Shaping a minibinder against a putative stress protein

The surface this binder covers is a patchwork of strands, loops and helices, with hydrophobic side chains among charged ones. It belongs to a putative stress protein (General stress protein 26) from Bacteroidota. All structures here are modelled, so every effect on binding is a prediction rather than a measurement.

Target sequence: MTVDFLYEFISKNKYAVLSTVTVDGLPESAVVGIAITTDLRIIFDTLSTSRKYQNLINNPSIAFVIGWDGEQTIQYEGTAKIPDEKELEELLQIYFNVFPDGKDRKENWKDIAYFSVSPRWIRYSDFNVPVTIEEIRF

Starting binder, 76 residues: GMTLDEVIAKVKSLAKRYVEDGDEKAKKEAETTIANFLSDLRDAGKSLDEIHDATRKIMQSLDPEARSAFMHHFND

The predicted pose of the binder on its target:
Amino acid sequence: MTVDFLYEFISKNKYAVLSTVTVDGLPESAVVGIAITTDLRIIFDTLSTSRKYQNLINNPSIAFVIGWDGEQTIQYEGTAKIPDEKELEELLQIYFNVFPDGKDRKENWKDIAYFSVSPRWIRYSDFNVPVTIEEIRF
Amino acid sequence: GMTLDEVIAKVKSLAKRYVEDGDEKAKKEAETTIANFLSDLRDAGKSLDEIHDATRKIMQSLDPEARSAFMHHFND
Repeated sequence: MTVDFLYEFISKNKYAVLSTVTVDGLPESAVVGIAITTDLRIIFDTLSTSRKYQNLINNPSIAFVIGWDGEQTIQYEGTAKIPDEKELEELLQIYFNVFPDGKDRKENWKDIAYFSVSPRWIRYSDFNVPVTIEEIRF
Repeated sequence: GMTLDEVIAKVKSLAKRYVEDGDEKAKKEAETTIANFLSDLRDAGKSLDEIHDATRKIMQSLDPEARSAFMHHFND
């Protein structure tokens, strides 16, 4: 299993379940639209009025489940940050390619916010025979 | 700023144009209206619970097709 394989698999999945942690250490999950870079960073947008936004400001640890059809799934753990202007410009080219309507949100939504996620650990699982479970630690 | 009832009326009208006529501009305007209303509530000092309650009321006012179209940005 290679970085290129993970990129191709993840790029086929526009939506993922993310998990964040409250100030009290409780997990909270939501669906978000994602885009992935070739070095496996994730970008997503969210409203700054959301729980996930507040959780990530307080604790940048984040996990994703990406894909769940065909007995295959990705578990992705990483660290979120608000990208600086230069990184955001680069990531938005990738994000808007996946979500063209994201341009409208950037222009018109007062509280749209963006996170960049760097991976710490990714596991690919395929439960079709022969069963494959492979990991990368970053 | 708009009241919740005014937002609901506007979003329902825009959602109807999207559902009946495929008006994608109306869909985007409805989504923007919702998102910025939630921002206004936060700016007015409303709690997250109050913001989530407003989201629920807006979504409950809509036909199922409109709810499906809008859910990806407003689930929390």

Each variant is made from, and compared with, the best design so far, called the parent. Residues belong to the binder unless marked as the target's.

What happens with aspartate in place of Glu31, which grazes target Trp109, and glutamate in place of Ala35, which rests against target Leu47 and Trp109?

Result: The variant ranks far worse. No reliable bound arrangement emerges, perhaps because a charge at position 35 suits those hydrophobic neighbours poorly.

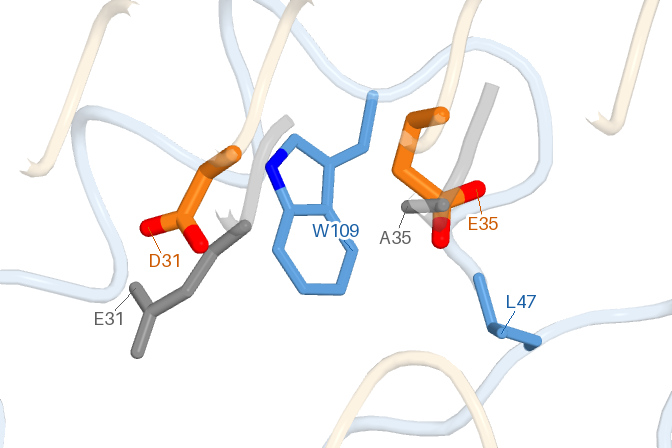
Asp31 and Glu35 near target Leu47 and Trp109, with old side chains gray, new ones orange and target residues blue. The close-ups each come from a single predicted structure, whose polar contacts are dashed; the text follows the consensus of the predictions, so the two can differ.

What about methionine in place of both Glu31, at the edge of target Trp109, and His72, which lies against target Tyr15?

Result: The modelled interface improves, and this becomes the parent. Met31 settles against target Trp109, while Met72 spans target Tyr15 and Val31. Flexible, nonpolar side chains plausibly cover these patches better.

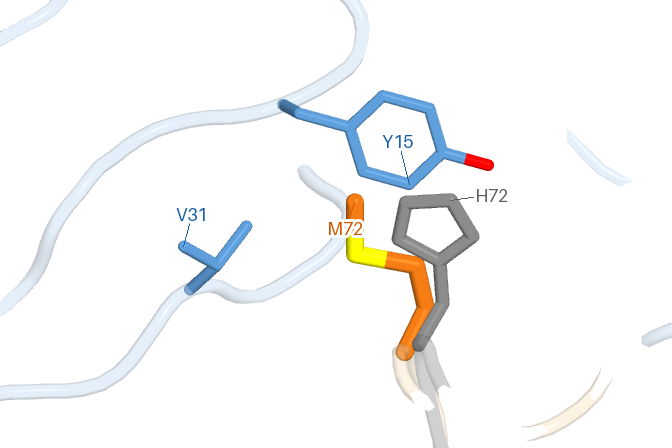
Methionine in place of His72, with target Tyr15 and Val31.

Arg42 meets target Ser48, Thr49 and Asp111, and His73 meets target Arg105 and Trp109. What follows from lysine in place of Arg42 and asparagine in place of His73?

Result: The predicted effect is positive, and both mutations are kept. Lys42 lacks the salt bridge to target Asp111 and Asn73 keeps the same partners, so the contacts leave the gain unexplained.

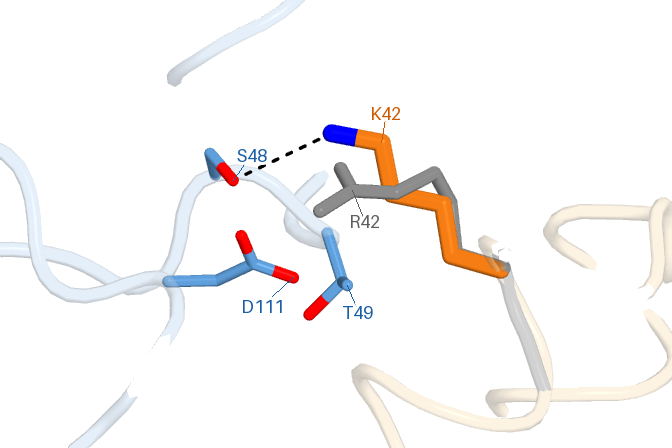
Lysine in place of Arg42, with target Ser48, Thr49 and Asp111.

Neither Asp5 nor Arg17 has a lasting target contact. What comes of glutamate in place of Asp5 and lysine in place of Arg17?

Result: The ranking is about level, and the parent stays. Both mutations preserve charge and remain off the interface.

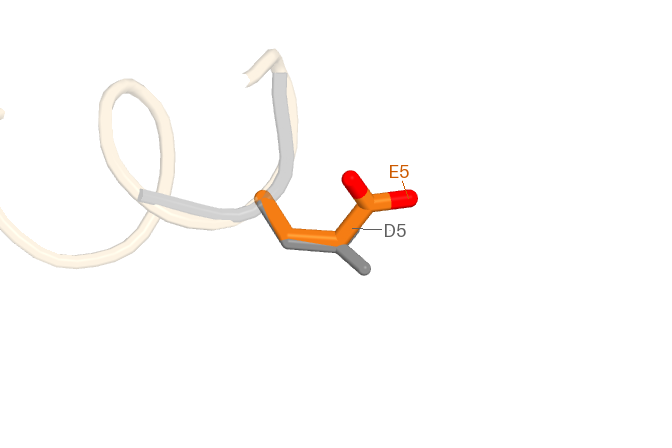
Glutamate in place of Asp5, with no target residue nearby.

How about phenylalanine in place of Met59 and proline in place of Ser68, also without steady target partners?

Result: This ranks worse. Neither new residue engages the target, and Asp76 loses its salt bridge to target Lys52. Proline may disturb the fourth helix.

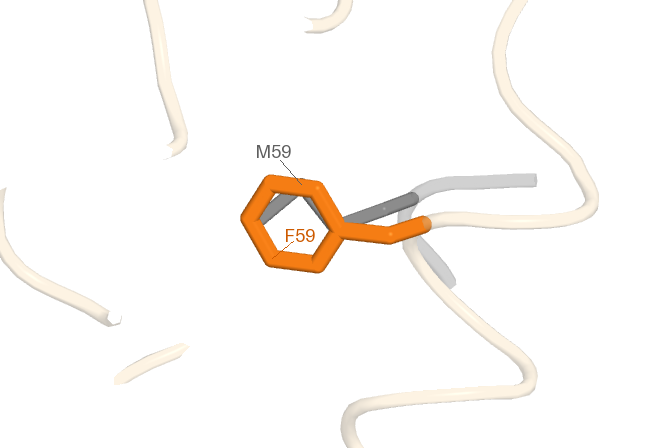
Phenylalanine in place of Met59, with no target residue nearby.

Asn73 lies against target Arg105 and Trp109, and Phe74 against target Leu47 and Trp109. What do aspartate in place of Asn73 and isoleucine in place of Phe74 do?

Result: The modelled interface deteriorates sharply. Asp73 forms a salt bridge with target Arg105, but Ile74 only brushes target Trp109. Lost packing probably outweighs the new charge pair.

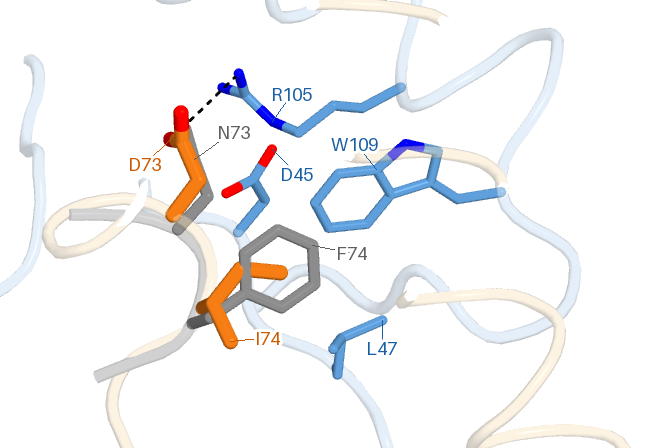
Asp73 and Ile74, with target Leu47, Arg105 and Trp109.

What of serine in place of Ala35, against target Trp109, and histidine in place of Leu38, which skims target Leu47 and Thr49?

Result: The predicted effect is negative. Both keep their contacts, but nearby Asn36 and Asp40 lose bonds to target Asn108 and Lys110, respectively, suggesting that the second helix sits less well.

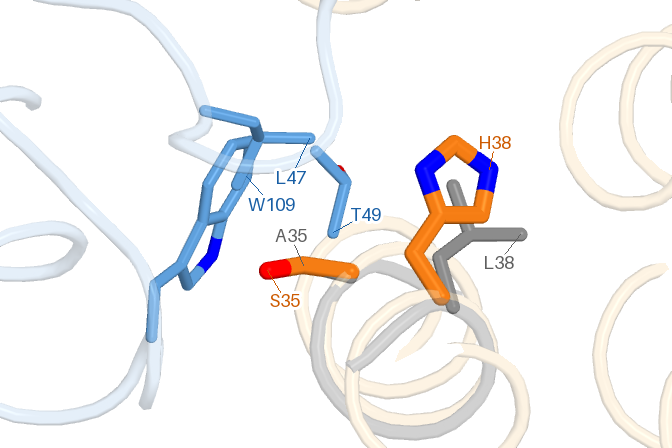
Ser35 and His38, with target Leu47, Thr49 and Trp109.

Ser39 touches target Lys110 and hydrogen-bonds to target Asp111. How does glycine in place of Ser39 fare alongside asparagine in place of Ala35, next to target Trp109?

Result: The pair ranks far worse. Asn35 gains a hydrogen bond to the backbone of target Lys110, but Gly39 gives up serine's bond and may loosen the helix.

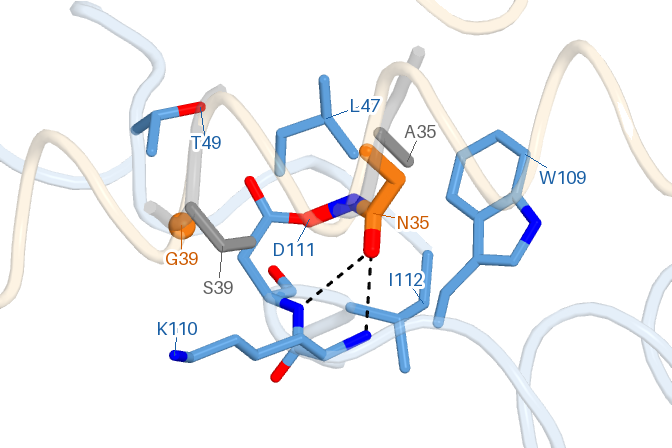
Asn35 and Gly39, with target Trp109, Lys110 and Asp111.

Asn75 hydrogen-bonds to target Val31 and Lys52, while Thr3 has no regular partner. What about serine in place of Thr3 and isoleucine in place of Asn75?

Result: The predicted effect is neutral, so neither is kept. Ile75 trades the bond to target Val31 for packing against target Ala30, perhaps an even exchange.

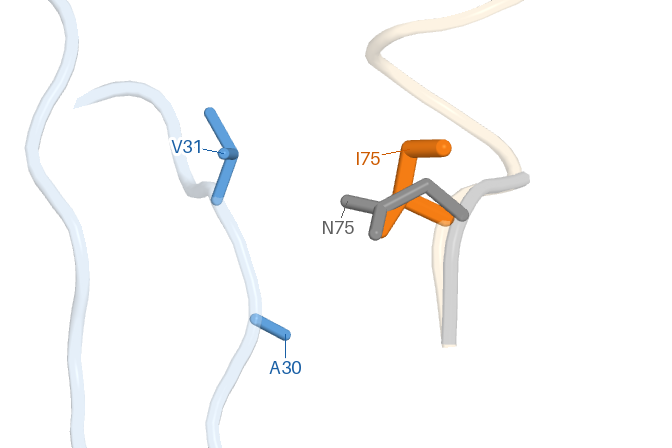
Isoleucine in place of Asn75, with target Ala30 and Val31.

Asn36 hydrogen-bonds to the backbone of target Asn108 and Lys110. What follows from serine in place of Asn36, with methionine in place of Asn73, beside target Arg105 and Trp109?

Result: The modelled interface deteriorates. Met73 keeps those neighbours, but Ser36 falls out of contact, probably too short to reach the target's loop.

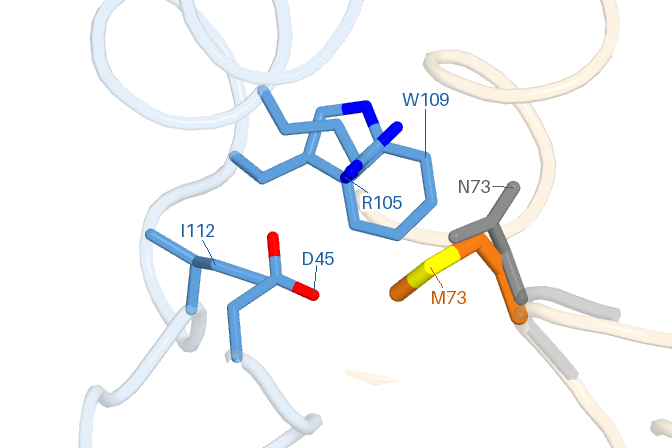
Methionine in place of Asn73, with target Arg105 and Trp109.

What happens with valine in place of Asn73 and isoleucine in place of Phe74, where the parent covers target Leu47, Arg105 and Trp109?

Result: The predicted effect is strongly negative. Val73 retains only target Trp109, and Ile74 disengages. Both variants with Ile74 fare badly, which suggests the aromatic ring matters, though neither isolates it.

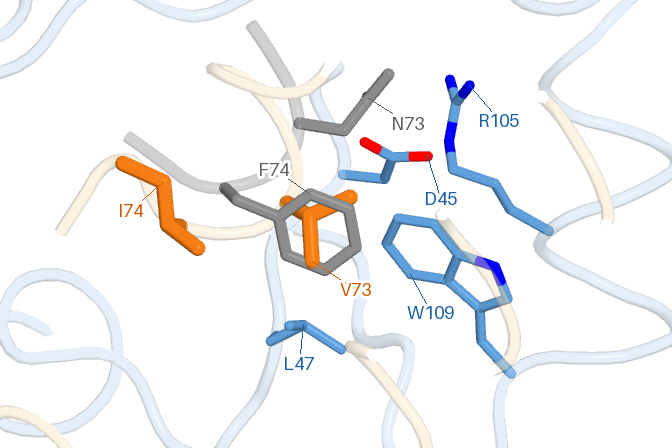
Val73 and Ile74, with target Leu47, Arg105 and Trp109.

And glycine in place of Leu38, in light contact with target Leu47 and Thr49, plus glutamate in place of Asp53, which has no steady partner?

Result: The variant ranks better and becomes the parent. Neither new residue holds the target, but Leu48 now meets target Thr49 and Gln54, and His52 hydrogen-bonds to the backbone of target Thr49, while Lys42 leaves target Ser48 and Thr49. Removing bulk may let the third helix approach.

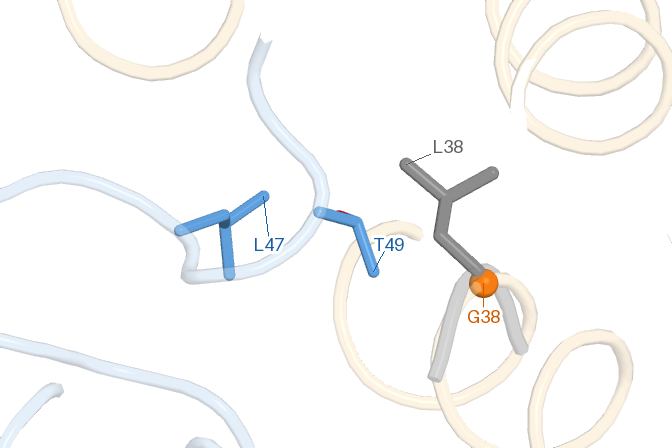
Glycine in place of Leu38, with target Leu47 and Thr49.

Asp76 touches target Ser50 and forms salt bridges with target Arg51 and Lys52. What comes of glutamine in place of Asp76, with tryptophan in place of Asn73, against target Arg105 and Trp109?

Result: The ranking hardly moves, and the parent stays. Trp73 adds a hydrogen bond to target Asp45 and contact with target Phe99, possibly offsetting the lost salt bridges.

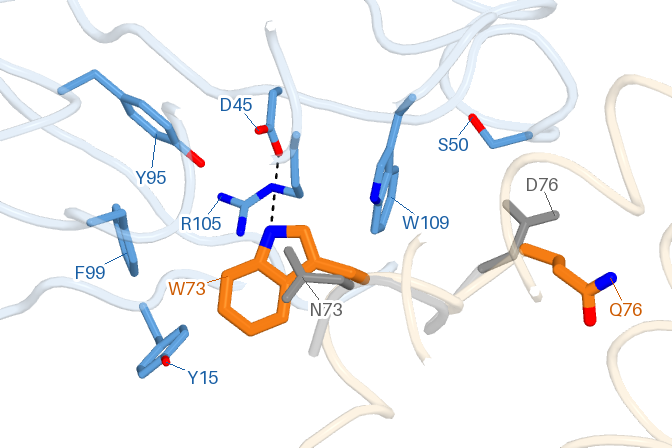
Trp73 and Gln76, with target Asp45, Ser50, Phe99 and Trp109.

How about isoleucine in place of Ala35, on target Trp109, and histidine in place of Asn73, on target Arg105 and Trp109?

Result: The modelled interface deteriorates greatly. His73 keeps the same partners, and Ile35 reaches target Leu47 and Trp109, but Phe74 loses both. Isoleucine seems to crowd out the ring.

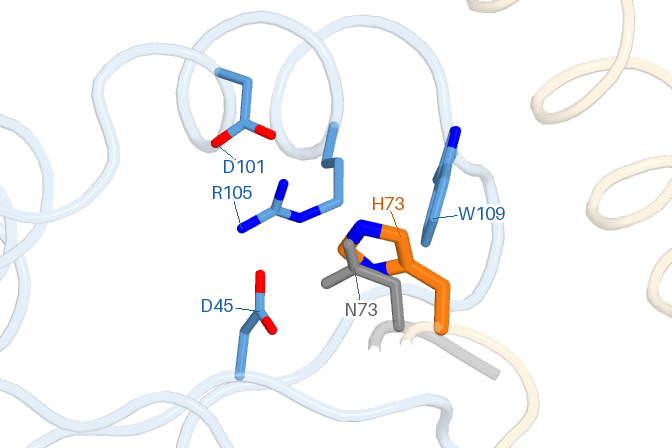
Histidine in place of Asn73, with target Arg105 and Trp109.

What about glutamate in place of Leu48, against target Thr49 and Gln54, and leucine in place of Asp76, paired with target Arg51 and Lys52?

Result: The modelled interface holds about steady, and neither mutation is adopted. Glu48 makes only glancing contact, while Leu76 leans on target Leu47 and Ser50, which may compensate for the missing charge pairs.

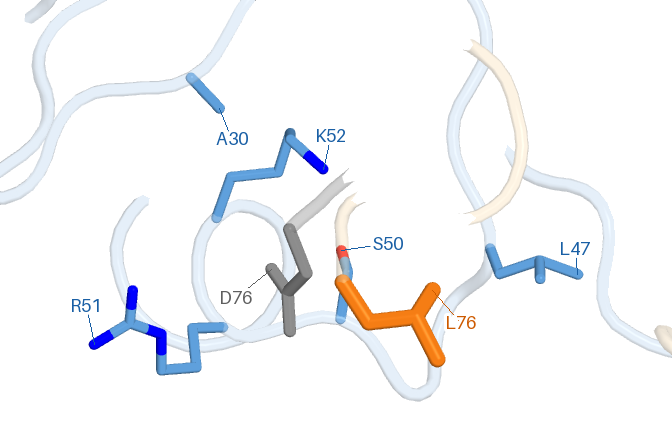
Leucine in place of Asp76, with target Leu47, Ser50, Arg51 and Lys52.

Thr32 hydrogen-bonds to target Trp109, and His52 to the backbone of target Thr49. What do lysine in place of Thr32 and asparagine in place of His52 do?

Result: The design ranks worse. Lys32 still lies against target Asn108 and Trp109, but both hydrogen bonds vanish, and either loss could contribute.

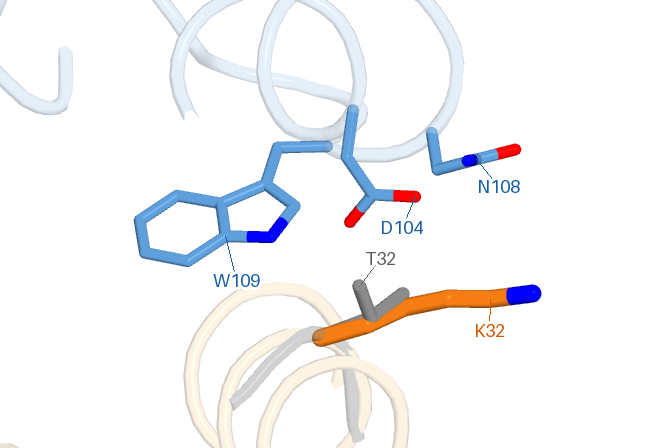
Lysine in place of Thr32, with target Asp104, Asn108 and Trp109.

What of valine in place of Thr32 and threonine in place of Ser39, where the parent hydrogen-bonds to target Trp109 and Asp111, respectively?

Result: There is little predicted change, and the parent remains. Thr39 keeps its hydrogen bond, and Val32 packs without one, suggesting that shape may suffice at position 32.

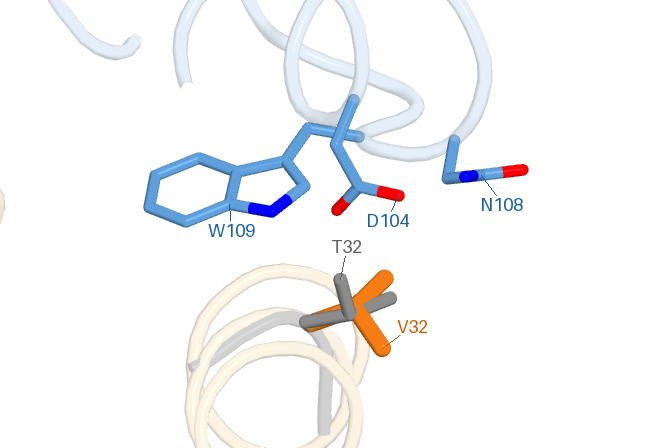
Valine in place of Thr32, with target Asp104, Asn108 and Trp109.

Lys28 pairs with target Asp101 and touches target Asp104, while Met31 rests on target Trp109. How do leucine in place of Lys28 and isoleucine in place of Met31 fare?

Result: They rank about level with the parent, which stays. Both new residues touch the same partners, so the lost salt bridge appears dispensable here.

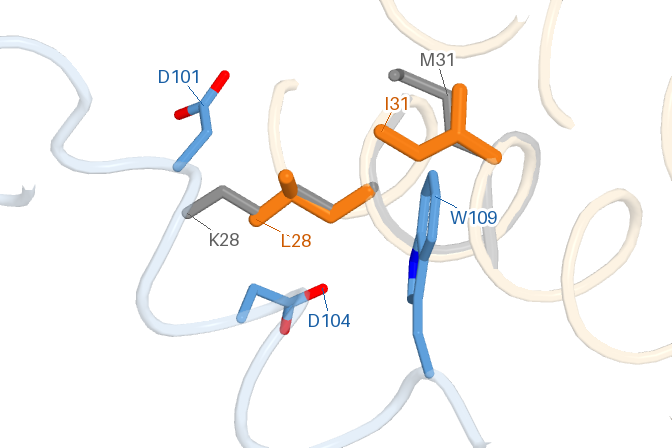
Leu28 and Ile31, with target Asp101, Asp104 and Trp109.

The best design overall carries Met31, Gly38, Lys42, Glu53, Met72 and Asn73. It ranks far better than the start, and its interface is predicted with confidence.

Final sequence: GMTLDEVIAKVKSLAKRYVEDGDEKAKKEAMTTIANFGSDLKDAGKSLDEIHEATRKIMQSLDPEARSAFMMNFND

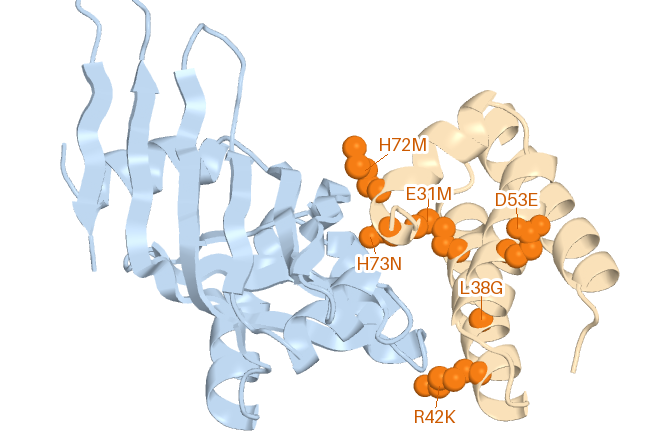
The final complex, with the target pale blue, the binder pale orange and side chains that differ from the start as orange spheres.

What, then, does this target want? Because mutations come in pairs, lessons about single positions are inferences. The predictions favor surrounding target Trp109 with a nonpolar residue at binder position 31, a compact branched one at 32, alanine at 35 and phenylalanine at 74, which also covers target Leu47. Asparagine serves at 73, and methionine at 72 suits target Tyr15 and Val31.

Around that core, they favor hydrogen bonds to the target's loops from Asn36, a hydroxyl at 39 and His52, with glycine at 38 apparently making room for the third helix. The salt bridges at 28 and 76 look negotiable. The predictions argue against enlarging Ala35, shortening Asn36, removing the hydroxyl at 39, putting proline in the fourth helix or trading the ring of Phe74 for isoleucine.